Designing a nanobody against MhqR

The target is the HTH-type transcriptional regulator MhqR from Methylobacterium dankookense.

Target sequence: MRTWLRLLACSTLIENEIRSRLREQFNSTLPRFDLLAQLDKAEDGLVLSEASKLLMVSAGNVTAVVEKLLASRFITRQQSPSDRRVQIIRITEAGRATFRGMAEAHNRWIEELCADLSDSEVVTLMEHLNRLRSSVQERIAPR

Starting nanobody, numbered sequentially along the chain: QVQLQESGGGLVQAGGSLRLSCAASGNPKSYYVMGWYRQAPGKEREFVAAIGLSGNTTYADSVKGRFTISRDNAKNTVYLQMNSLKPEDTAVYYCASGGFLYWGQGTQVTVSS

This is the structural model for those sequences.
């Protein structure tokens, strides 16, 4: 019980700080950051319905995320040449530049937030977290 | 609070070169990405180039091969070297930072034929 609550508290503290810094330094949000990350990897863009499924795991209002990125000109939206009912979204060069700036900042923020852990403490924590993930995966729904 | 000061604009003949500078002061957290936009009369502001703190660059297709962005982190200054200038490069060039949250006043670049 106490171990689970401690893990939840640490995760919540880190996530809230990342959200605050994304807003303050980039006028952005975690769902916008996540969508840009997916599009940076997607050479041919993403089908909008597929992007919507990815974001529903992390965002309550997928339409608002997409519309904000369109308004900022960080993405474009275009009908598929092969099926006019399908919308494809792609990252722009401005969106890519902003995403890569946010990714660099995010990595430095995580380093800062974890600075009191020694290298050996990080290794031990990772070992315990991997063991926990495996234990949980074995005990949730048959696949 | 970030203050951005552009310099280096002017009049140049087609085929010529200019170097723009942008000195940044204020909150260093906003320097993770710096870049340039431009706006010609009657047009929307358009992305030109950006550079991250580690030196990674991104360019608009219209300027690739002709423009080079660089930065001096010790001076918090970003540079745009513009070569092979064309009349369509005529615009006000704006320095931007912080996911394009902060903007400078702009510097005029005019390319005559």

Every structure here is a prediction, and every statement about binding is inferred from those predictions rather than measured.

The first design puts arginine in place of Lys29, a residue in the nanobody's CDR1 that rests against target Gln25. This is predicted to destabilize the complex severely, and the starting sequence remains the current lead. The binder can no longer be placed reliably on the target, so the contacts cannot explain why a substitution that keeps the positive charge costs so much.

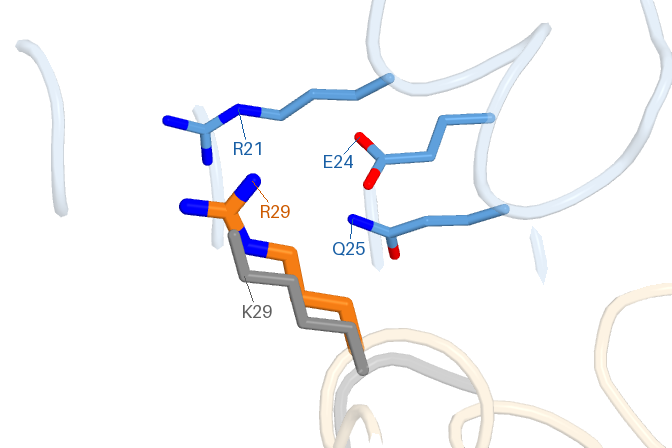
Arginine in place of Lys29 near target Arg21, Glu24 and Gln25, with the old side chain gray, the new one orange and target residues blue. The close-ups each come from a single predicted structure, whose polar contacts are dashed; some don't hold up in repeat predictions, and the text doesn't count them.

Also in CDR1, Tyr32 lies against the target's helical residues Phe26, Ala105 and Arg108. With asparagine in its place, affinity is expected to fall sharply, and the substitution is dropped. No dependable binding arrangement emerges. Losing the broad aromatic surface may be more than this starting interface can absorb.

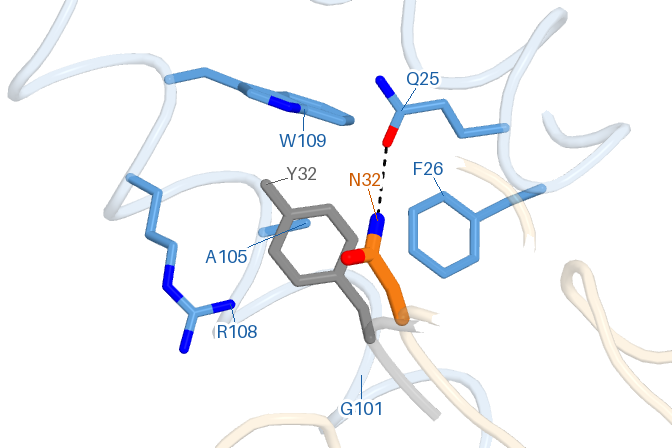
Asparagine in place of Tyr32, with target Gln25, Phe26, Ala105 and Arg108.

Next comes glutamate in place of Gly99, a CDR3 residue that only grazes target Gln25, Phe26, Phe74 and Thr98. The design is predicted to impair binding greatly and is set aside. Its position on the target is uncertain, but a charged side chain plausibly fits badly in a tight, partly aromatic space that glycine occupies with backbone alone.

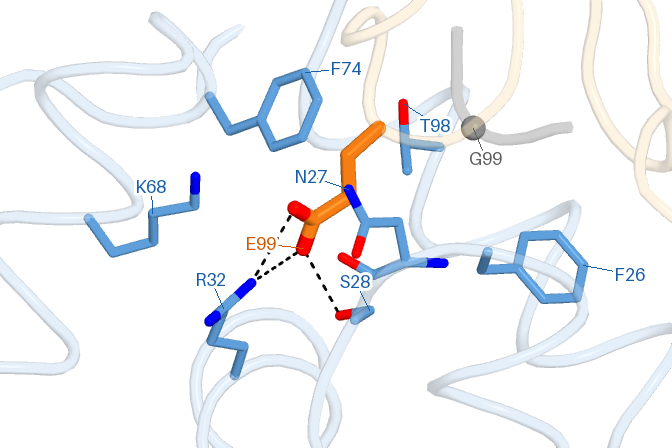
Glutamate in place of Gly99, with target Phe26, Asn27, Phe74 and Thr98.

Asparagine in place of Tyr32 is now paired with glutamate in place of Leu53 in CDR2. The tyrosine touches target Phe26, Ala105 and Arg108, while the leucine leans on Arg108 and hydrogen-bonds through its backbone to target Glu104. Together they are expected to reduce affinity greatly, and neither is kept. Again there is no trustworthy arrangement to inspect. Asparagine alone has a similar outcome, so the glutamate's effect cannot be read.

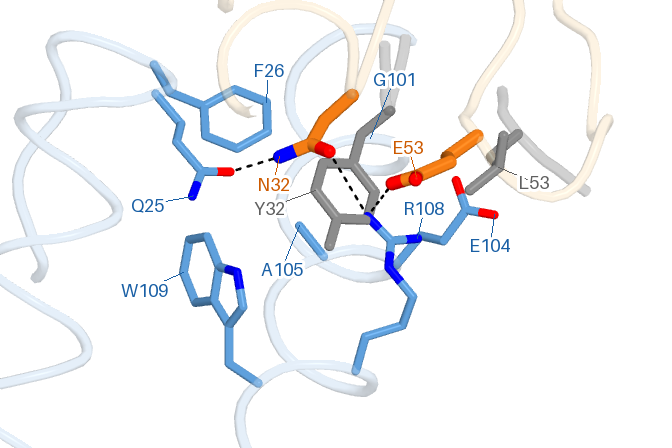
Asparagine in place of Tyr32 and glutamate in place of Leu53, with target Phe26, Glu104, Ala105 and Arg108.

In CDR3, serine goes in place of Leu101, which makes only glancing contact with target Glu24 and Asn27. The substitution is predicted to stabilize the complex greatly, and this design becomes the current lead. Ser101 forms a hydrogen bond with Asn27, in a target loop. A small hydroxyl-bearing side chain probably suits these polar neighbors better than a hydrocarbon that buries little surface.

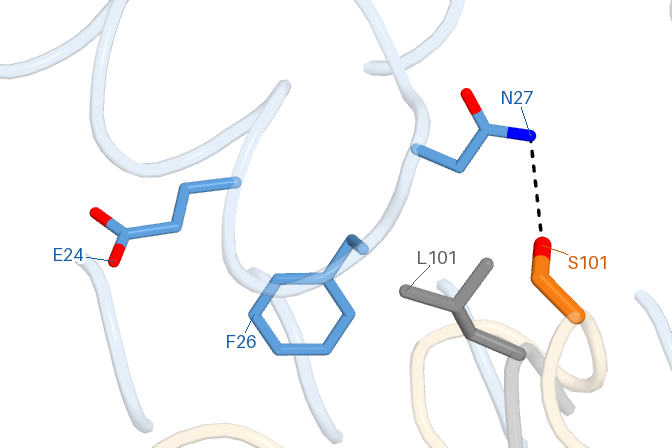
Serine in place of Leu101, with target Glu24, Phe26 and Asn27.

In the current lead, Tyr32 contacts target Phe26 and Ala105. Proline in its place is predicted to impair binding severely, so tyrosine stays. Pro32 touches target Gln25 and Phe26 but misses Ala105, and binder Lys29 loses its contact with Gln25. Proline's short reach and constrained backbone may both disturb how CDR1 sits.

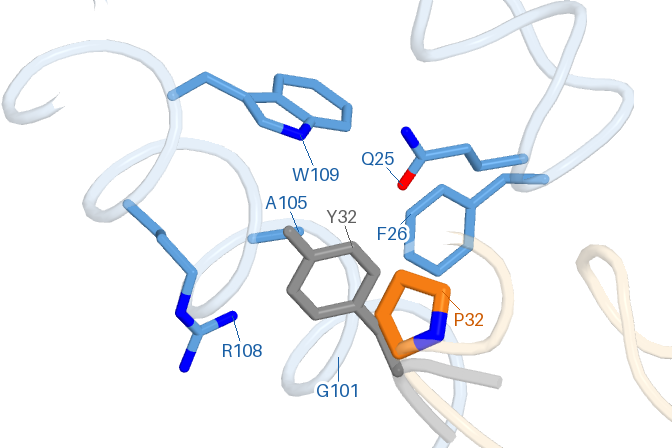
Proline in place of Tyr32, with target Gln25, Phe26 and Ala105.

The next design has threonine in place of Gly52, a CDR2 residue that just brushes target Glu104. It is expected to enhance affinity and takes over as the current lead, carrying Ser101 with it. Thr52 sits against target Arg100 and Glu104 and hydrogen-bonds to the glutamate. It seems to fill unused space beside the helix, offering both carbon for packing and a hydroxyl for the carboxylate.

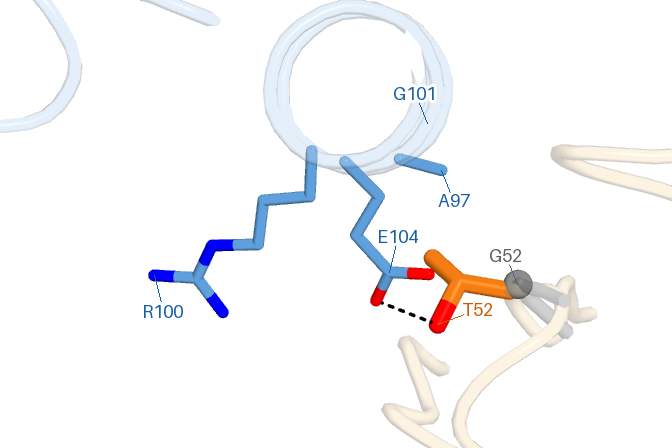
Threonine in place of Gly52, with target Ala97, Arg100, Gly101 and Glu104.

Isoleucine in place of Leu53 comes together with tryptophan in place of Tyr59, both in CDR2. The leucine lies against target Arg108, and the tyrosine hardly reaches target Glu93. Predicted binding is essentially unchanged, and the current lead stands. Ile53 keeps the Arg108 contact and Trp59 stays just as peripheral, so the target probably meets much the same surface.

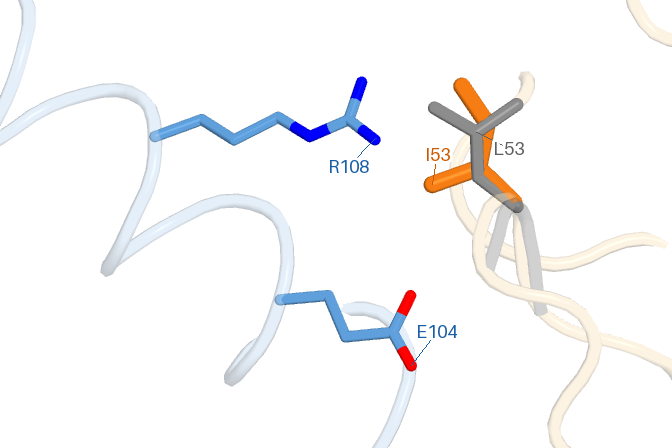
Isoleucine in place of Leu53, with target Glu104 and Arg108.

Another pair puts valine in place of Thr58, which contacts target Glu93 and Ala97 from CDR2, and asparagine in place of Tyr102, which skims target Glu24 from CDR3. The complex is predicted to be about as stable as before, and neither is adopted. Val58, similar in shape to threonine, retains both contacts. Asn102 has no lasting partner, and binder Lys29 slips off target Gln25, apparently at little net cost.

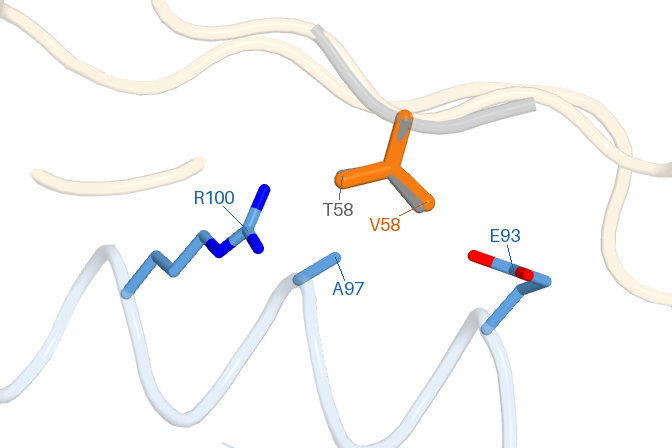
Valine in place of Thr58, with target Glu93, Ala97 and Arg100.

Arginine in place of Lys29 returns, now in a binder carrying Thr52 and Ser101, where the lysine still touches target Gln25. This time expected affinity holds level, and lysine is retained. Arg29 keeps the Gln25 contact, although it brings its positive charge near target Arg21. The contrast with the first design suggests that a binder better anchored elsewhere tolerates more in CDR1.

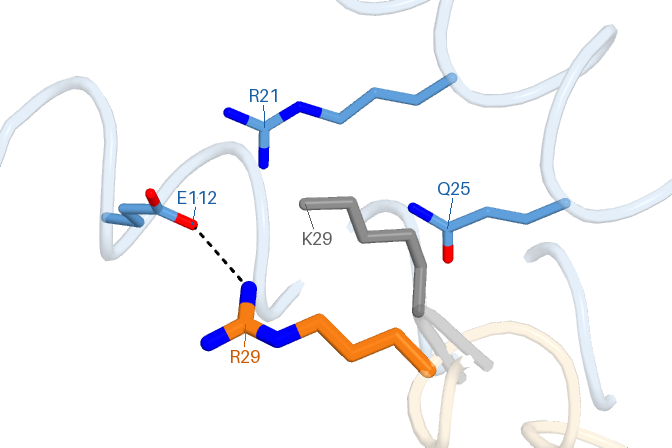
Arginine in place of Lys29, with target Arg21, Gln25 and Glu112.

Leucine in place of Lys29, the neighbor of target Gln25, is combined with asparagine in place of Tyr32, the neighbor of target Phe26 and Ala105. The pair is predicted neither to improve nor to impair binding, and is not carried forward. Leu29 still meets Gln25, so that contact seems to need no charge. Asn32 touches Phe26 and hydrogen-bonds to target Gln25 and Arg108, while binder Val33 shifts from target Gly101 to Phe26. These gains may offset the missing ring.

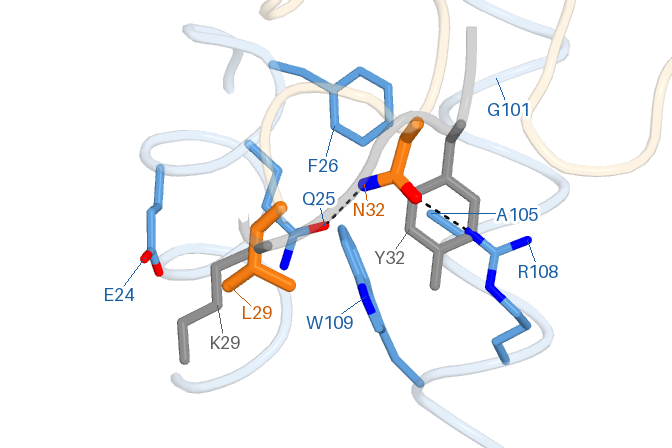
Leucine in place of Lys29 and asparagine in place of Tyr32, with target Gln25, Phe26, Ala105 and Arg108.

Phenylalanine in place of Tyr32 removes only the hydroxyl from the side chain facing target Phe26 and Ala105. No real change in affinity is expected, and the current lead is kept. Phe32 preserves both contacts and also reaches target Arg108, suggesting that the ring supplies most of what tyrosine offers.

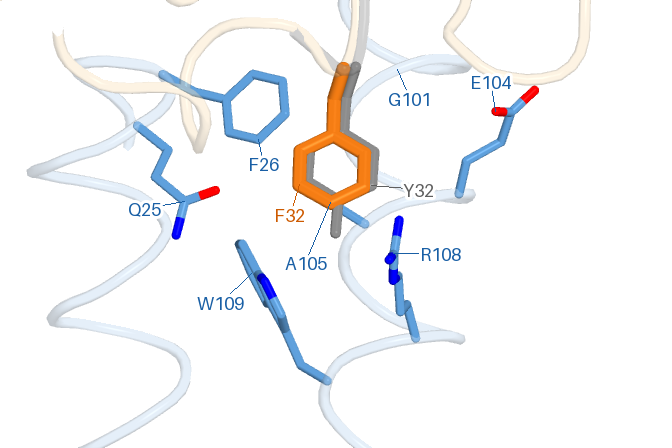
Phenylalanine in place of Tyr32, with target Phe26, Ala105 and Arg108.

Valine in place of Tyr32 sets a short, branched side chain where the ring meets target Phe26 and Ala105. This is predicted to destabilize the complex and is discarded. Val32 touches target Phe26 and Gly101 but loses Ala105. Hydrophobicity alone appears insufficient, since valine can neither span the site nor compensate with side-chain hydrogen bonds.

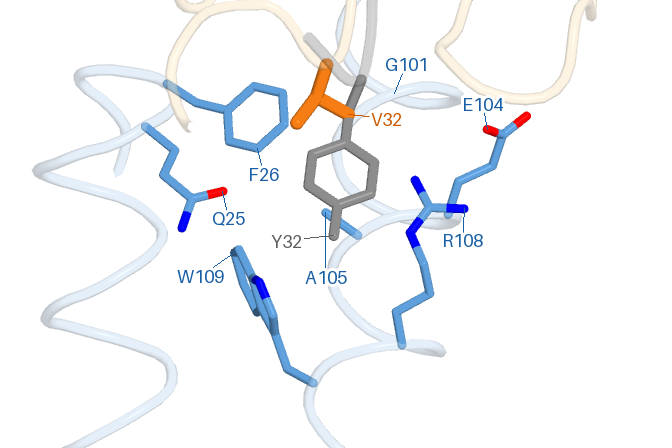
Valine in place of Tyr32, with target Phe26, Gly101 and Ala105.

Asparagine in place of Tyr32 is then tested alone in the current lead, again removing the ring from target Phe26 and Ala105. Binding is predicted to stay about the same, so the lead is unchanged. Asn32 hydrogen-bonds to target Gln25 and Arg108 and touches Phe26, which binder Val33 now contacts too. Polar bonds can apparently stand in for aromatic packing, though the starting sequence's result suggests that they need support elsewhere.

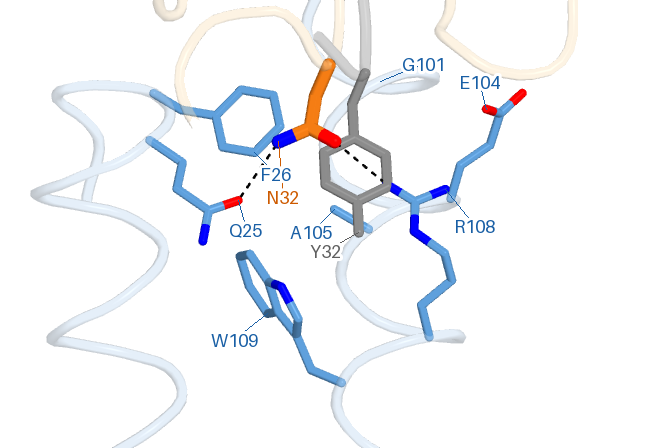
Asparagine in place of Tyr32, with target Gln25, Phe26, Arg108 and Trp109.

Back in CDR2, asparagine goes in place of Thr58, which rests on target Glu93 and Ala97. Expected affinity scarcely moves, and threonine stays. Asn58 keeps the Ala97 contact and hydrogen-bonds to Glu93. A new hydrogen bond need not be a gain, perhaps because it merely replaces bonds to water.

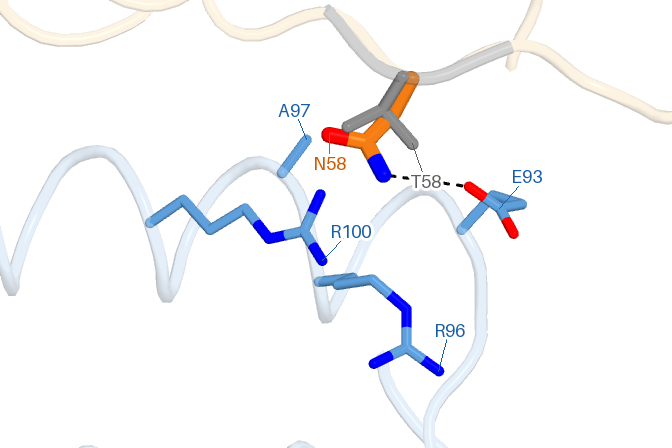
Asparagine in place of Thr58, with target Glu93, Arg96, Ala97 and Arg100.

Serine in place of Tyr32 accompanies glycine in place of Tyr59. The former tyrosine contacts target Phe26 and Ala105, and the latter lies at the fringe of target Glu93. The combination is expected to reduce affinity and is not kept. Ser32 retains only Phe26, while Gly59 remains marginal. Elsewhere, binder Val33 trades target Gly101 for Phe26, binder Phe100 loses target Thr98, and binder Asp61 approaches the similarly charged Glu93. Serine may be too short to bridge the site as asparagine does, but glycine could also contribute by loosening the backbone.

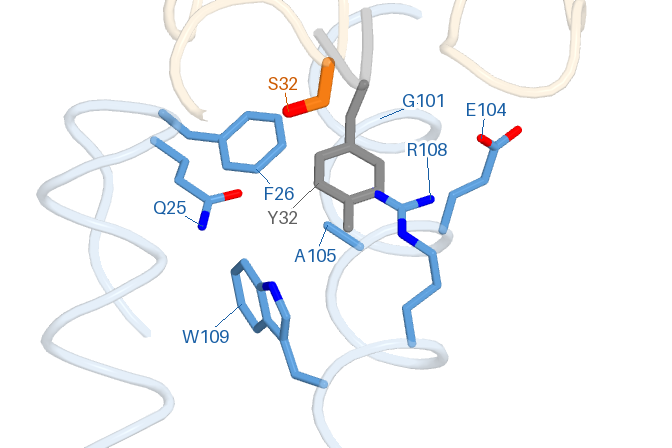
Serine in place of Tyr32, with target Gln25, Phe26, Ala105 and Arg108.

Within CDR1, leucine goes in place of Ser30, which lightly touches target Gln25, and tryptophan in place of Tyr32, which contacts target Phe26 and Ala105. This design is predicted to improve binding and becomes the current lead. Leu30 settles against Gln25. Trp32 hydrogen-bonds to Gln25 and spreads across target Phe26, Glu104, Ala105 and Arg108. The broader coverage probably outweighs binder Asp61 moving close to the negatively charged target Glu93, although neither substitution can be credited alone.

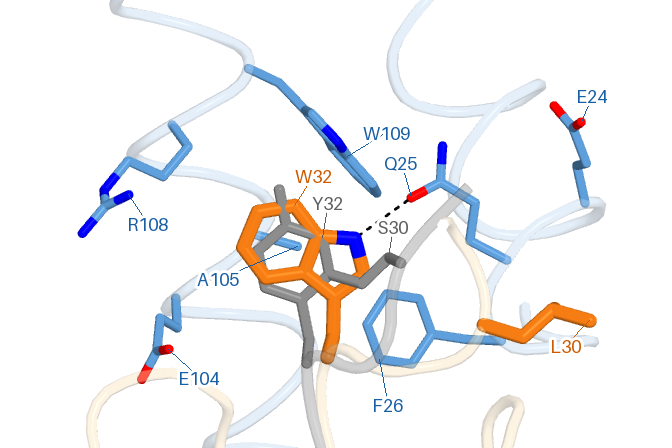
Leucine in place of Ser30 and tryptophan in place of Tyr32, with target Gln25, Phe26, Glu104, Ala105 and Arg108.

This design, carrying Leu30, Trp32, Thr52 and Ser101, is the best overall. Its interface is modelled with confidence, and it is predicted to bind far better than the starting nanobody.

Final sequence: QVQLQESGGGLVQAGGSLRLSCAASGNPKLYWVMGWYRQAPGKEREFVAAITLSGNTTYADSVKGRFTISRDNAKNTVYLQMNSLKPEDTAVYYCASGGFSYWGQGTQVTVSS

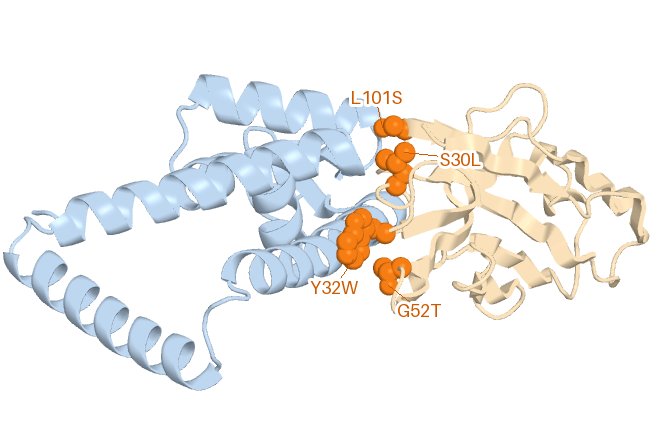
The whole final complex, with the target pale blue, the binder pale orange and side chains that differ from the start as orange spheres.

Against this mostly helical site, the predictions favor small hydroxyl-bearing side chains beside polar target residues: serine at binder position 101 for Asn27, and threonine at position 52 for Glu104, which binder Ser54 and the Leu53 backbone also engage. At position 32 they favor an aromatic ring spanning target Phe26 and Ala105, with the best result from tryptophan accompanied by Leu30 against target Gln25. Asparagine is tolerated there only in the strengthened binder.

The modelled interface also rests on residues that were never varied. Binder Phe100 meets target Phe74, Ala97 and Thr98, framework Phe47 covers target Glu93, Ala94 and Ala97, and framework Glu44 forms a salt bridge with target Arg73. Position 58 accepts modestly sized polar or nonpolar side chains, and position 29 becomes permissive once Thr52 and Ser101 are present.

The predictions argue against proline or valine at position 32, against serine there together with glycine at 59, and against glutamate at position 99, though that was tested only in the starting sequence.